Interviewer: How does a nanobody grip a largely helical surface where acidic side chains and glutamines lie among hydrophobic ones? That is the problem posed by this site on a TerB family tellurite resistance protein from Haliscomenobacter sp.

The target sequence is: MDTTQLYDALGELIYAVAKVDGLVQDTEISKLKEVLENHPWSNEIKWSFDYENRKENTPDEAFAKALQTCKDFGPSAEYAFVIEVLQAVSEASDGTSVQESGLIDRFQQELTGYFQRQ

The starting nanobody is: QVQLVESGGGLVQAGGSLRLSCAASGRTLRNYIVGWFRQAPGKERESVAAIIFSTGETHYADSVKGRFTISRDNSKNTVYLQMNSLKPEDTAVYYCAAEYLIGGLLFGNYRYWGQGTQVTVSS

Computed backbone of the complex, before any changes:
């Protein structure tokens, strides 16, 4: 699995969470740029997010694709980092919604369950 | 980001009980696994108990099973460690630690740590 594919998947995941309530807010975009500022792959993650946002793919499609790519890639320390990013972005809007919290929970639980059974 | 403060430590006679609290601020523990660790003088720090904050699923070290109970209170963003039937061997500084579930369960790494609370069990 190509490392670029992992960071594209992380951008898709961030998009899915930010979009789940219908609109990606400017405060979420600003927070994303802030939390990624010093990450070596920040440009790839942001490019992937922007691509999904311009295409207006559904949150469910983006989430499912990103989750599958992470499963195929395998365990990575980057998943804890992306959870931190998801938390920060979701909190930057008008409070974290049940839908946003639910997607973050699903990502963690499905991925840990998958890797623990491998 | 998340800040953890332990409380409830103290001096207790063998056979006694103590309840430790770990209050979190800055962020809800919803996405975290929270663990209690302890370190006695001259020994390496060891895991005592852990709880997945969202589900309430718990894990215990063999040395404390049946005597210690970890729990959480969602509304107070707090994790507890009820310690019963205390032994002198339980004497240690107890630390609360937190990590995102995937990091803690898969890699055993805890990023956020409290300052610790002393528990002393006299004979």
């Amino acid at each position: 699995m190509d490392t670029t594919q992992l960071y594209d998947a992380l951008g898709e995941l961030i998009y899915a969470v930010a979009k789940v309530d219908g609109l990606v807010q400017d405060t979420e975009i600003s927070k994303l740029k802030e939390v990624l500022e010093n990450h070596p792959w920040s440009n790839e993650i942001k490019w992937s997010f922007d691509y999904e946002n311009r295409k207006e793919n559904t949150p469910d499609e983006a989430f499912a694709k990103a989750l599958q790519t992470c499963k195929d890639f395998g365990p990575s320390a980057e998943y804890a980092f992306v959870i931190e990013v998801l938390q920060a972005v979701s909190e930057a809007s008008d409070g974290t919604s049940v839908q946003e919290s639910g997607l973050i929970d699903r990502f963690q639980q499905e991925l840990t369950g998958y890797f623990q059974r491998q | 980001q998340v800040q953890l403060v332990e409380s409830g430590g103290g001096l207790v006679q063998a056979g006694g009980s103590l309840r430790l609290s770990c209050a979190a601020s800055g962020r809800t523990l919803r996405n975290y696994i929270v663990g209690w660790f302890r370190q006695a003088p001259g020994k390496e720090r060891e895991s005592v108990a852990a709880i997945i904050f969202s589900t309430g699923e718990t894990h215990y070290a063999d040395s404390v099973k049946g005597r210690f109970t970890i729990s959480r209170d969602n509304s107070k963003n707090t994790v507890y460690l009820q310690m019963n039937s205390l032994k002198p061997e339980d004497t240690a500084v107890y630390y609360c630690a937190a990590e995102y579930l995937i990091g803690g369960l898969l890699f055993g790494n805890y990023r956020y740590w409290g300052q610790g609370t002393q528990v002393t069990v006299s004979s």

Designer: It has to suit charged, polar and oily neighbours at once. All structures and binding changes here come from computer prediction, not laboratory measurement. Numbering runs sequentially along each chain, rather than by an antibody scheme.

In the starting model, the binder's CDR1 loop makes mostly polar contacts, while CDR3 does most of the packing. Each mutant is compared with the working design, meaning the best so far.

Interviewer: If Arg27→Asp were made in the binder's CDR1, would binding suffer?

Designer: Yes, predicted binding suffers badly. Arg27 forms salt bridges with the target's Glu84 and Glu91 and rests against its Gln87. With aspartate, no reliable bound arrangement emerges. The likely reason is that a negative charge now faces two glutamates, turning attraction into repulsion.

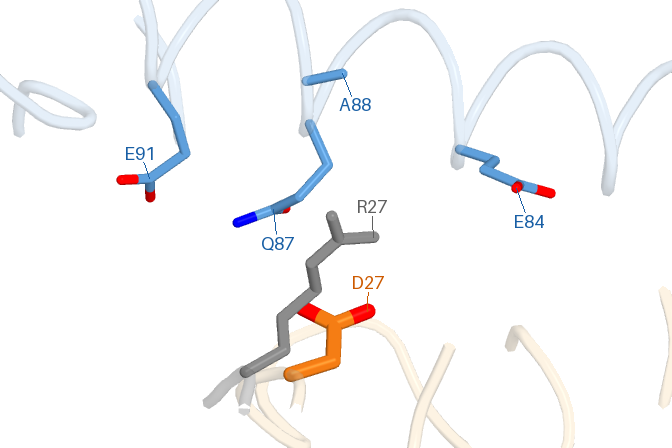
Arg27→Asp near target Glu84, Gln87 and Glu91, with the old side chain gray, the new one orange and target residues blue. These views use one predicted model apiece and draw its polar contacts as dashes; only those that persist from model to model count as bonds in the text.

Interviewer: Does the Asn31→Asp mutant, also in CDR1, hold the target more tightly?

Designer: Seemingly not; its predicted grip loosens sharply. Asn31 hydrogen-bonds through its backbone to the target's Gln108, and the mutant has no dependable placement. Aspartate has the same backbone and nearly the same shape, so I suspect its charge, which would sit near the target's Asp105.

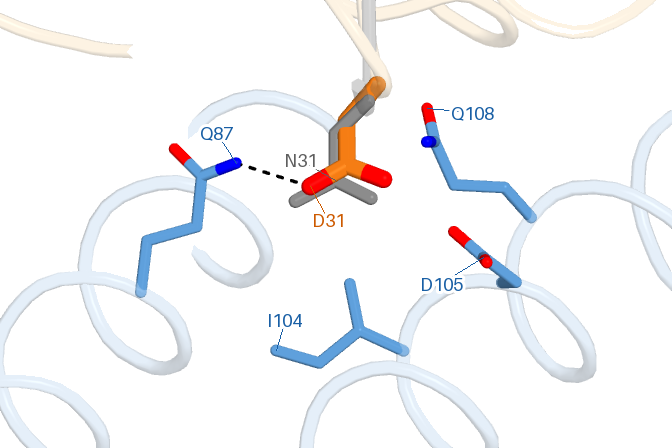
Asn31→Asp with target Gln87, Ile104, Asp105 and Gln108.

Interviewer: What verdict would you give Leu106→Asn, in CDR3?

Designer: Strongly unfavourable; computed binding falls. Leu106 lies against the target's Phe115, and with asparagine the model cannot settle on a complex. An amide is about the same size but prefers water or hydrogen-bond partners, so it probably makes a poor neighbour for that oily ring.

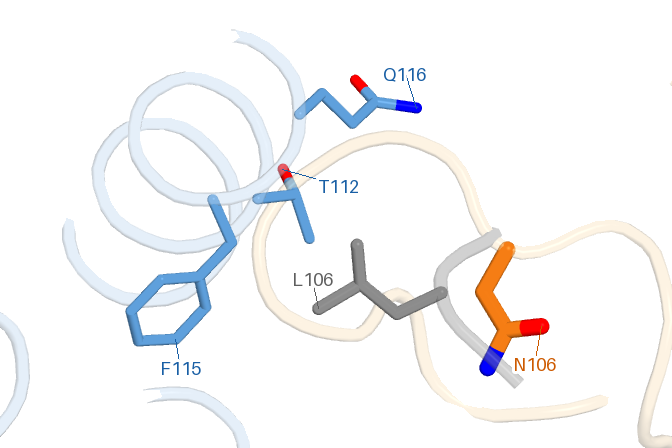
Leu106→Asn laid onto the earlier design's pose, with target Thr112, Phe115 and Gln116.

Interviewer: If Tyr32→Asn in CDR1 and Leu101→Phe in CDR3 were made together, would binding suffer?

Designer: Yes, it is predicted to drop steeply. Tyr32 has no consistent target contact at this stage, while Leu101 presses against the target's Gln108 and bonds to it through the backbone. The mutant's placement is uncertain, and this pair alone cannot tell us which substitution is responsible.

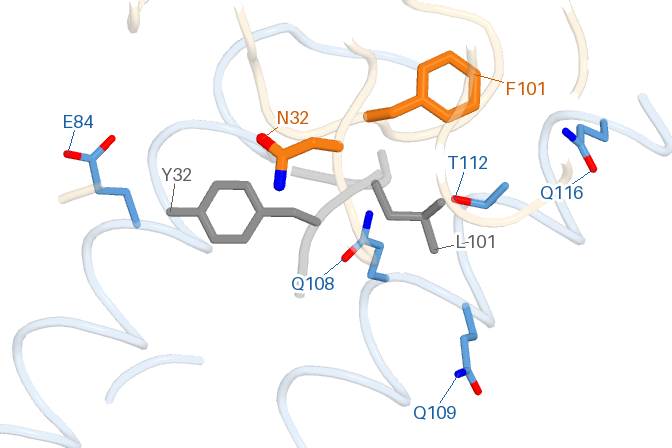
Tyr32→Asn and Leu101→Phe with target Glu84, Gln108, Gln109 and Thr112.

Interviewer: Does the Tyr100→Ser mutant, in CDR3, hold on more tightly?

Designer: Seemingly yes; predicted binding improves, and this becomes the working design. Tyr100 lies against the target's Ile83 and Glu84 and hydrogen-bonds to the glutamate. Serine keeps only the Ile83 contact. However, the binder's Asn31 gains hydrogen bonds to the side chain and backbone of the target's Ser101, and its Arg27 fits against target Glu91. My inference is that removing the ring lets CDR1 seat better, which outweighs the lost contacts.

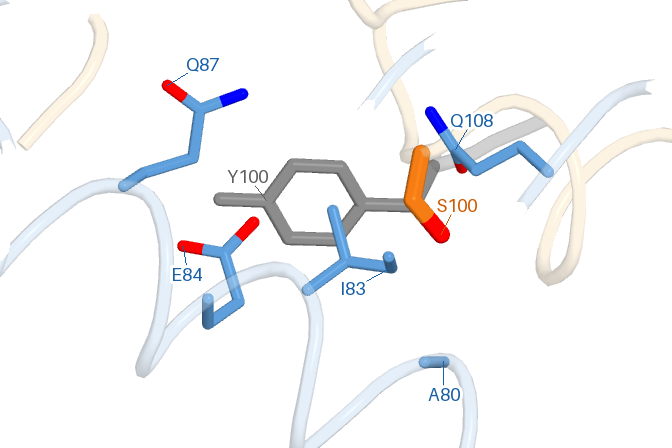
Tyr100→Ser with target Ala80, Ile83, Glu84 and Gln87.

Interviewer: What verdict would you give Arg30→Asn in CDR1 together with Leu106→Tyr?

Designer: Unfavourable; modelled binding goes far down. In the working design, Arg30 touches and hydrogen-bonds to the target's Ser101, and Leu106 meets its Thr112 and Phe115. The mutant gives no trustworthy complex. Asparagine loses arginine's reach and charge, while tyrosine brings bulk and a hydroxyl to a hydrophobic contact. Either could be the cause.

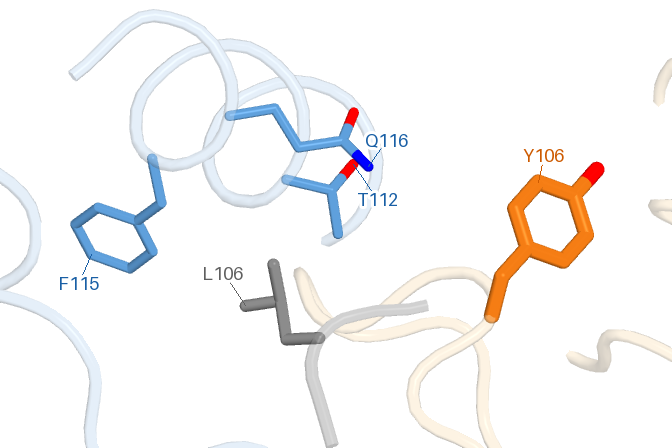
Leu106→Tyr laid onto the earlier design's pose, with target Thr112, Phe115 and Gln116.

Interviewer: If Leu106→Arg and Tyr112→Trp were both made in CDR3, would binding suffer?

Designer: Yes, heavily, according to the prediction, which finds no clear way to dock the mutant. Arginine would put a charge beside the target's Phe115. The binder's Tyr112 contacts and hydrogen-bonds to the target's Glu84, and tryptophan is larger and lacks its hydroxyl. Both are plausible costs, but I cannot separate them.

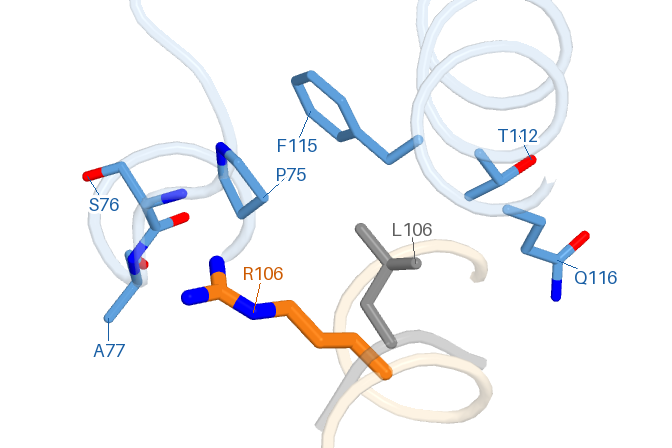
Leu106→Arg laid onto the earlier design's pose, with target residues including Pro75, Thr112 and Phe115.

Interviewer: Does the mutant with Leu101→Phe alone hold on more tightly?

Designer: Seemingly not; its computed grip is much weaker. Like leucine, phenylalanine keeps the backbone bond to the target's Gln108 and lies against Gln108 and Gln109. The losses are elsewhere: binder Arg27 no longer nestles against target Glu91, and binder Ile102 leaves the target's Phe107. The ring may nudge the loops in this setting, but the contacts do not explain so large a drop.

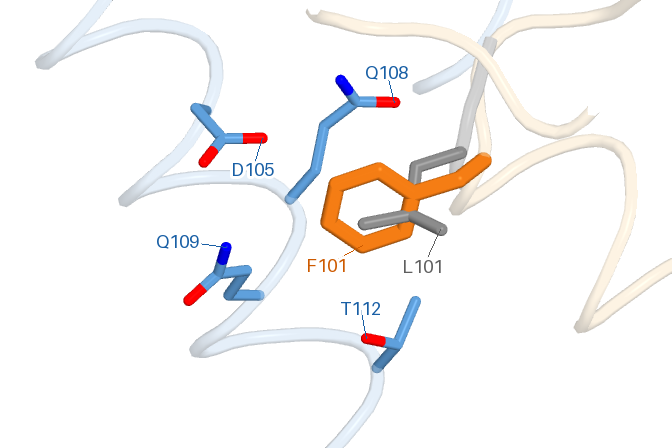
Leu101→Phe with target Asp105, Gln108, Gln109 and Thr112.

Interviewer: What verdict would you give Leu101→His with Tyr112→Lys?

Designer: Very unfavourable; expected binding goes down, and no convincing complex forms in the model. Histidine puts a polar ring where leucine meets the target's Gln108 and Gln109. Lysine could in principle pair with the target's Glu84, but it gives up tyrosine's flat packing surface. Neither substitution can be blamed individually.

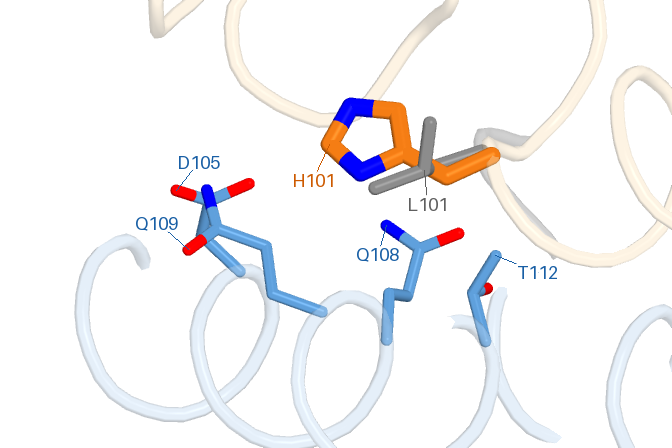
Leu101→His with target Asp105, Gln108, Gln109 and Thr112.

Interviewer: If Tyr32→Lys were combined with Leu105→Lys in CDR3, would binding suffer?

Designer: Yes, the predicted loss is large. In the working design, Tyr32 hydrogen-bonds to the target's Glu84, and Leu105 rests on the target's Thr112. With two lysines, the binder's position is unresolved. Their effects are entangled, but adding positive charge is evidently no guarantee, even near acidic residues.

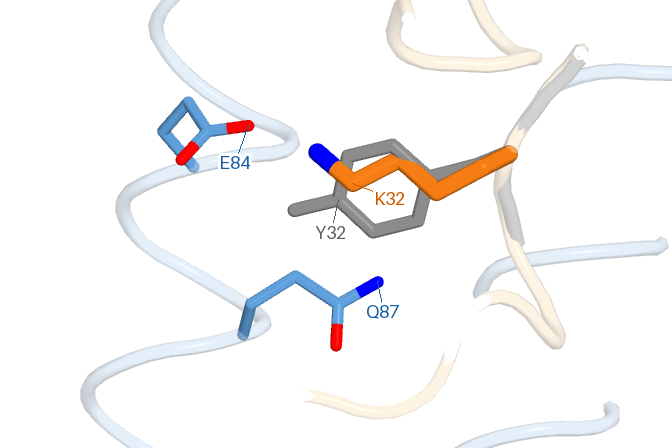
Tyr32→Lys laid onto the earlier design's pose, with target Glu84 and Gln87.

Interviewer: Does the Tyr32→Leu mutant hold on more tightly?

Designer: Seemingly not; its modelled grip slackens greatly, and no reliable arrangement remains. Leucine cannot replace tyrosine's hydrogen bond to the target's Glu84. A purely hydrocarbon side chain probably sits poorly beside that carboxylate and the target's Gln87, at least in this working design.

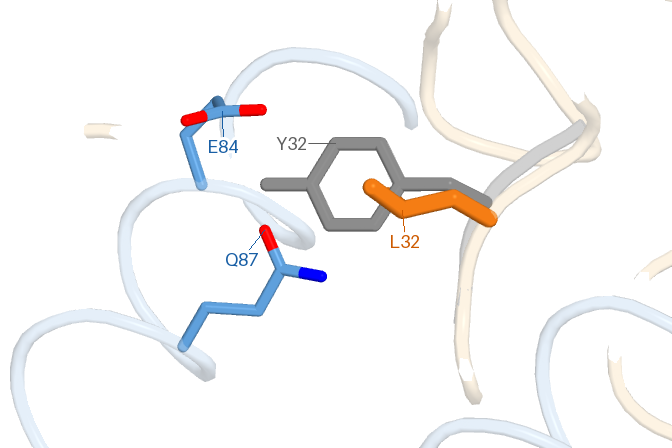
Tyr32→Leu with target Glu84 and Gln87.

Interviewer: What verdict would you give Asn31→Tyr together with Leu101→Phe?

Designer: Strongly favourable; predicted binding goes up, and both substitutions enter the working design. Tyr31 gives up asparagine's hydrogen bonds to the target's Gln87 and Ser101, but spreads across target Ile83, Gln87, Ser101 and Ile104, keeping the backbone bond to Gln108. Phe101 retains leucine's contacts and also reaches the target's Thr112.

The binder's Thr28 backbone and Tyr32 gain hydrogen bonds to target Gln87, and its Ser100 meets target Ala80. Meanwhile, binder Arg27 loses its Glu84 salt bridge and its packing against Glu91, and binder Ile102 leaves target Phe107.

Interviewer: Can you tell which substitution matters?

Designer: Partly. This mutant differs from the poorly rated Leu101→Phe mutant only at position 31, so tyrosine makes the difference when Phe101 is present. Its ring probably covers the two target isoleucines better than an amide can. That does not show that phenylalanine helps.

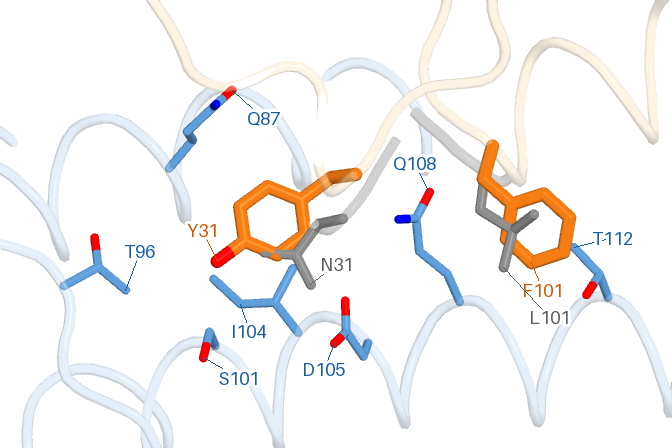
Asn31→Tyr and Leu101→Phe with target Gln87, Ser101, Ile104, Gln108 and Thr112.

Interviewer: If Tyr32→Asn were made on its own now, would binding suffer?

Designer: No, it is predicted to hold about steady, and the working design keeps tyrosine. The hydrogen bond to the target's Gln87 disappears, asparagine finds no lasting partner, and binder Arg27 loses its salt bridge to target Glu91. Those contacts seem dispensable here. Asparagine may suit the polar surroundings better than leucine, or Tyr31 may make the interface more forgiving.

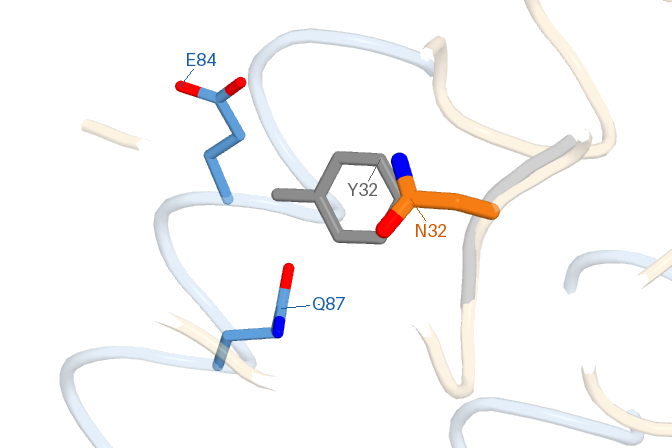
Tyr32→Asn with target Glu84 and Gln87.

Interviewer: Does the Ser100→Met mutant hold on more tightly?

Designer: Seemingly not; its predicted grip weakens markedly. Methionine keeps serine's contacts with the target's Ala80 and Ile83 and adds Glu84, but the binder shifts. Its Tyr31 gains a hydrogen bond to target Asp105 and a contact with Gln108, and its Gly103 backbone bonds to target Thr112. In exchange, binder Thr28 loses its bond to target Gln87, and binder Arg30 and Tyr31 no longer lie against target Ser101. As with tyrosine at position 100, bulk seems to keep CDR1 from seating well.

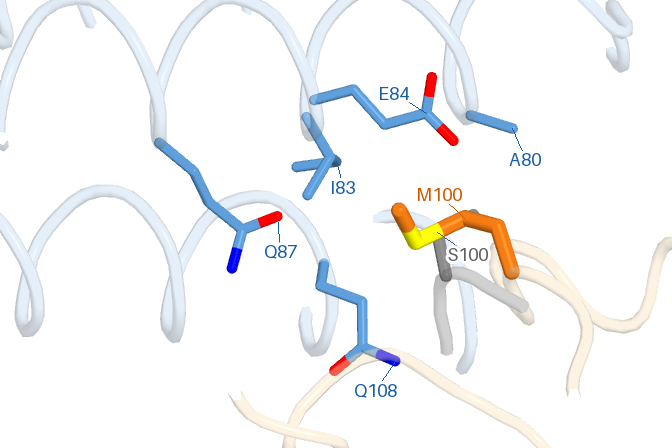
Ser100→Met with target Ala80, Ile83, Glu84 and Gln87.

Interviewer: What verdict would you give Phe101→Thr?

Designer: Favourable; computed binding rises, and threonine joins the working design. It sheds phenylalanine's packing against the target's Gln108, Gln109 and Thr112, keeping only the backbone hydrogen bond to Gln108. That bond may be this position's main job, with a small polar side chain fitting more easily beside the glutamines. The contacts alone do not account for the gain.

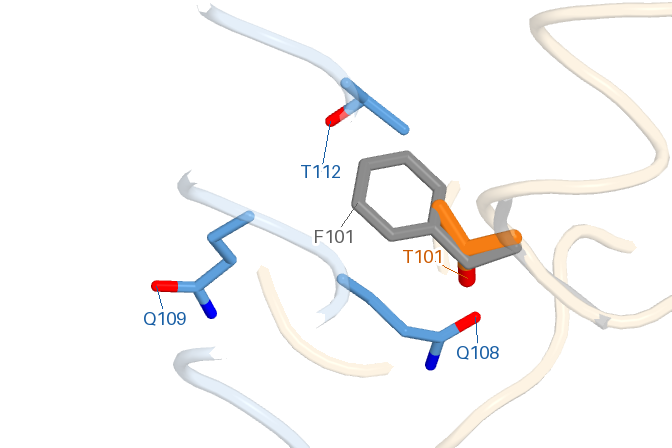
Phe101→Thr with target Gln108, Gln109 and Thr112.

Interviewer: Which design comes out best overall?

Designer: The one carrying Asn31→Tyr, Tyr100→Ser and Leu101→Thr. Its interface is modelled with confidence, and it is predicted to bind far better than the starting nanobody.

Its sequence is: QVQLVESGGGLVQAGGSLRLSCAASGRTLRYYIVGWFRQAPGKERESVAAIIFSTGETHYADSVKGRFTISRDNSKNTVYLQMNSLKPEDTAVYYCAAESTIGGLLFGNYRYWGQGTQVTVSS

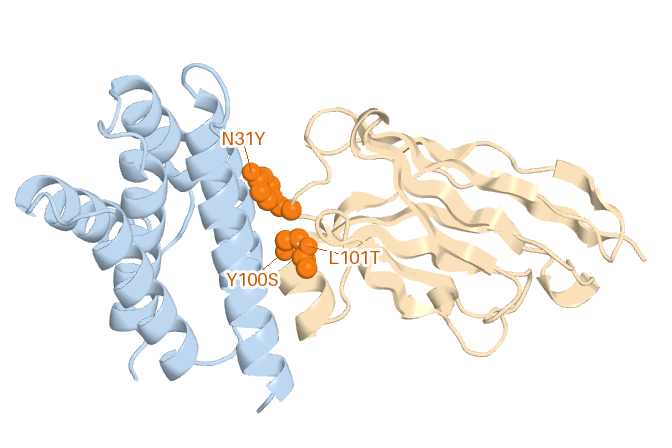
The whole final complex, with the target pale blue, the binder pale orange and side chains that differ from the start as orange spheres.

Interviewer: So what does this target want from a binder?

Designer: The predictions favour arginines facing its acids: binder Arg27 with target Glu91, Arg30 with Asp105, and Arg111 with Glu84. They favour tyrosine at binder position 31, covering target Gln87, Ser101 and Ile104. Binder Tyr32 hydrogen-bonds to target Glu84 and Gln87, though asparagine is tolerated there alongside Tyr31.

In CDR3, they favour small side chains, serine at 100 and threonine at 101, with the backbones of binder residues 31, 101 and 102 bonding to target Gln108. Hydrophobic residues complete the modelled interface. Binder Ile102 meets target Tyr79, Leu111 and Thr112; Leu105 meets Thr112; Leu106 meets Pro75 and Phe115; and Phe107 covers Pro75 to Ala77. Of those four, only Leu106 is probed by a single substitution.

The predictions argue against aspartate at binder positions 27 or 31, leucine at 32, bulk at 100 and a polar replacement such as asparagine at 106. Here they reward a side chain that suits its surroundings over one that simply touches more of the target.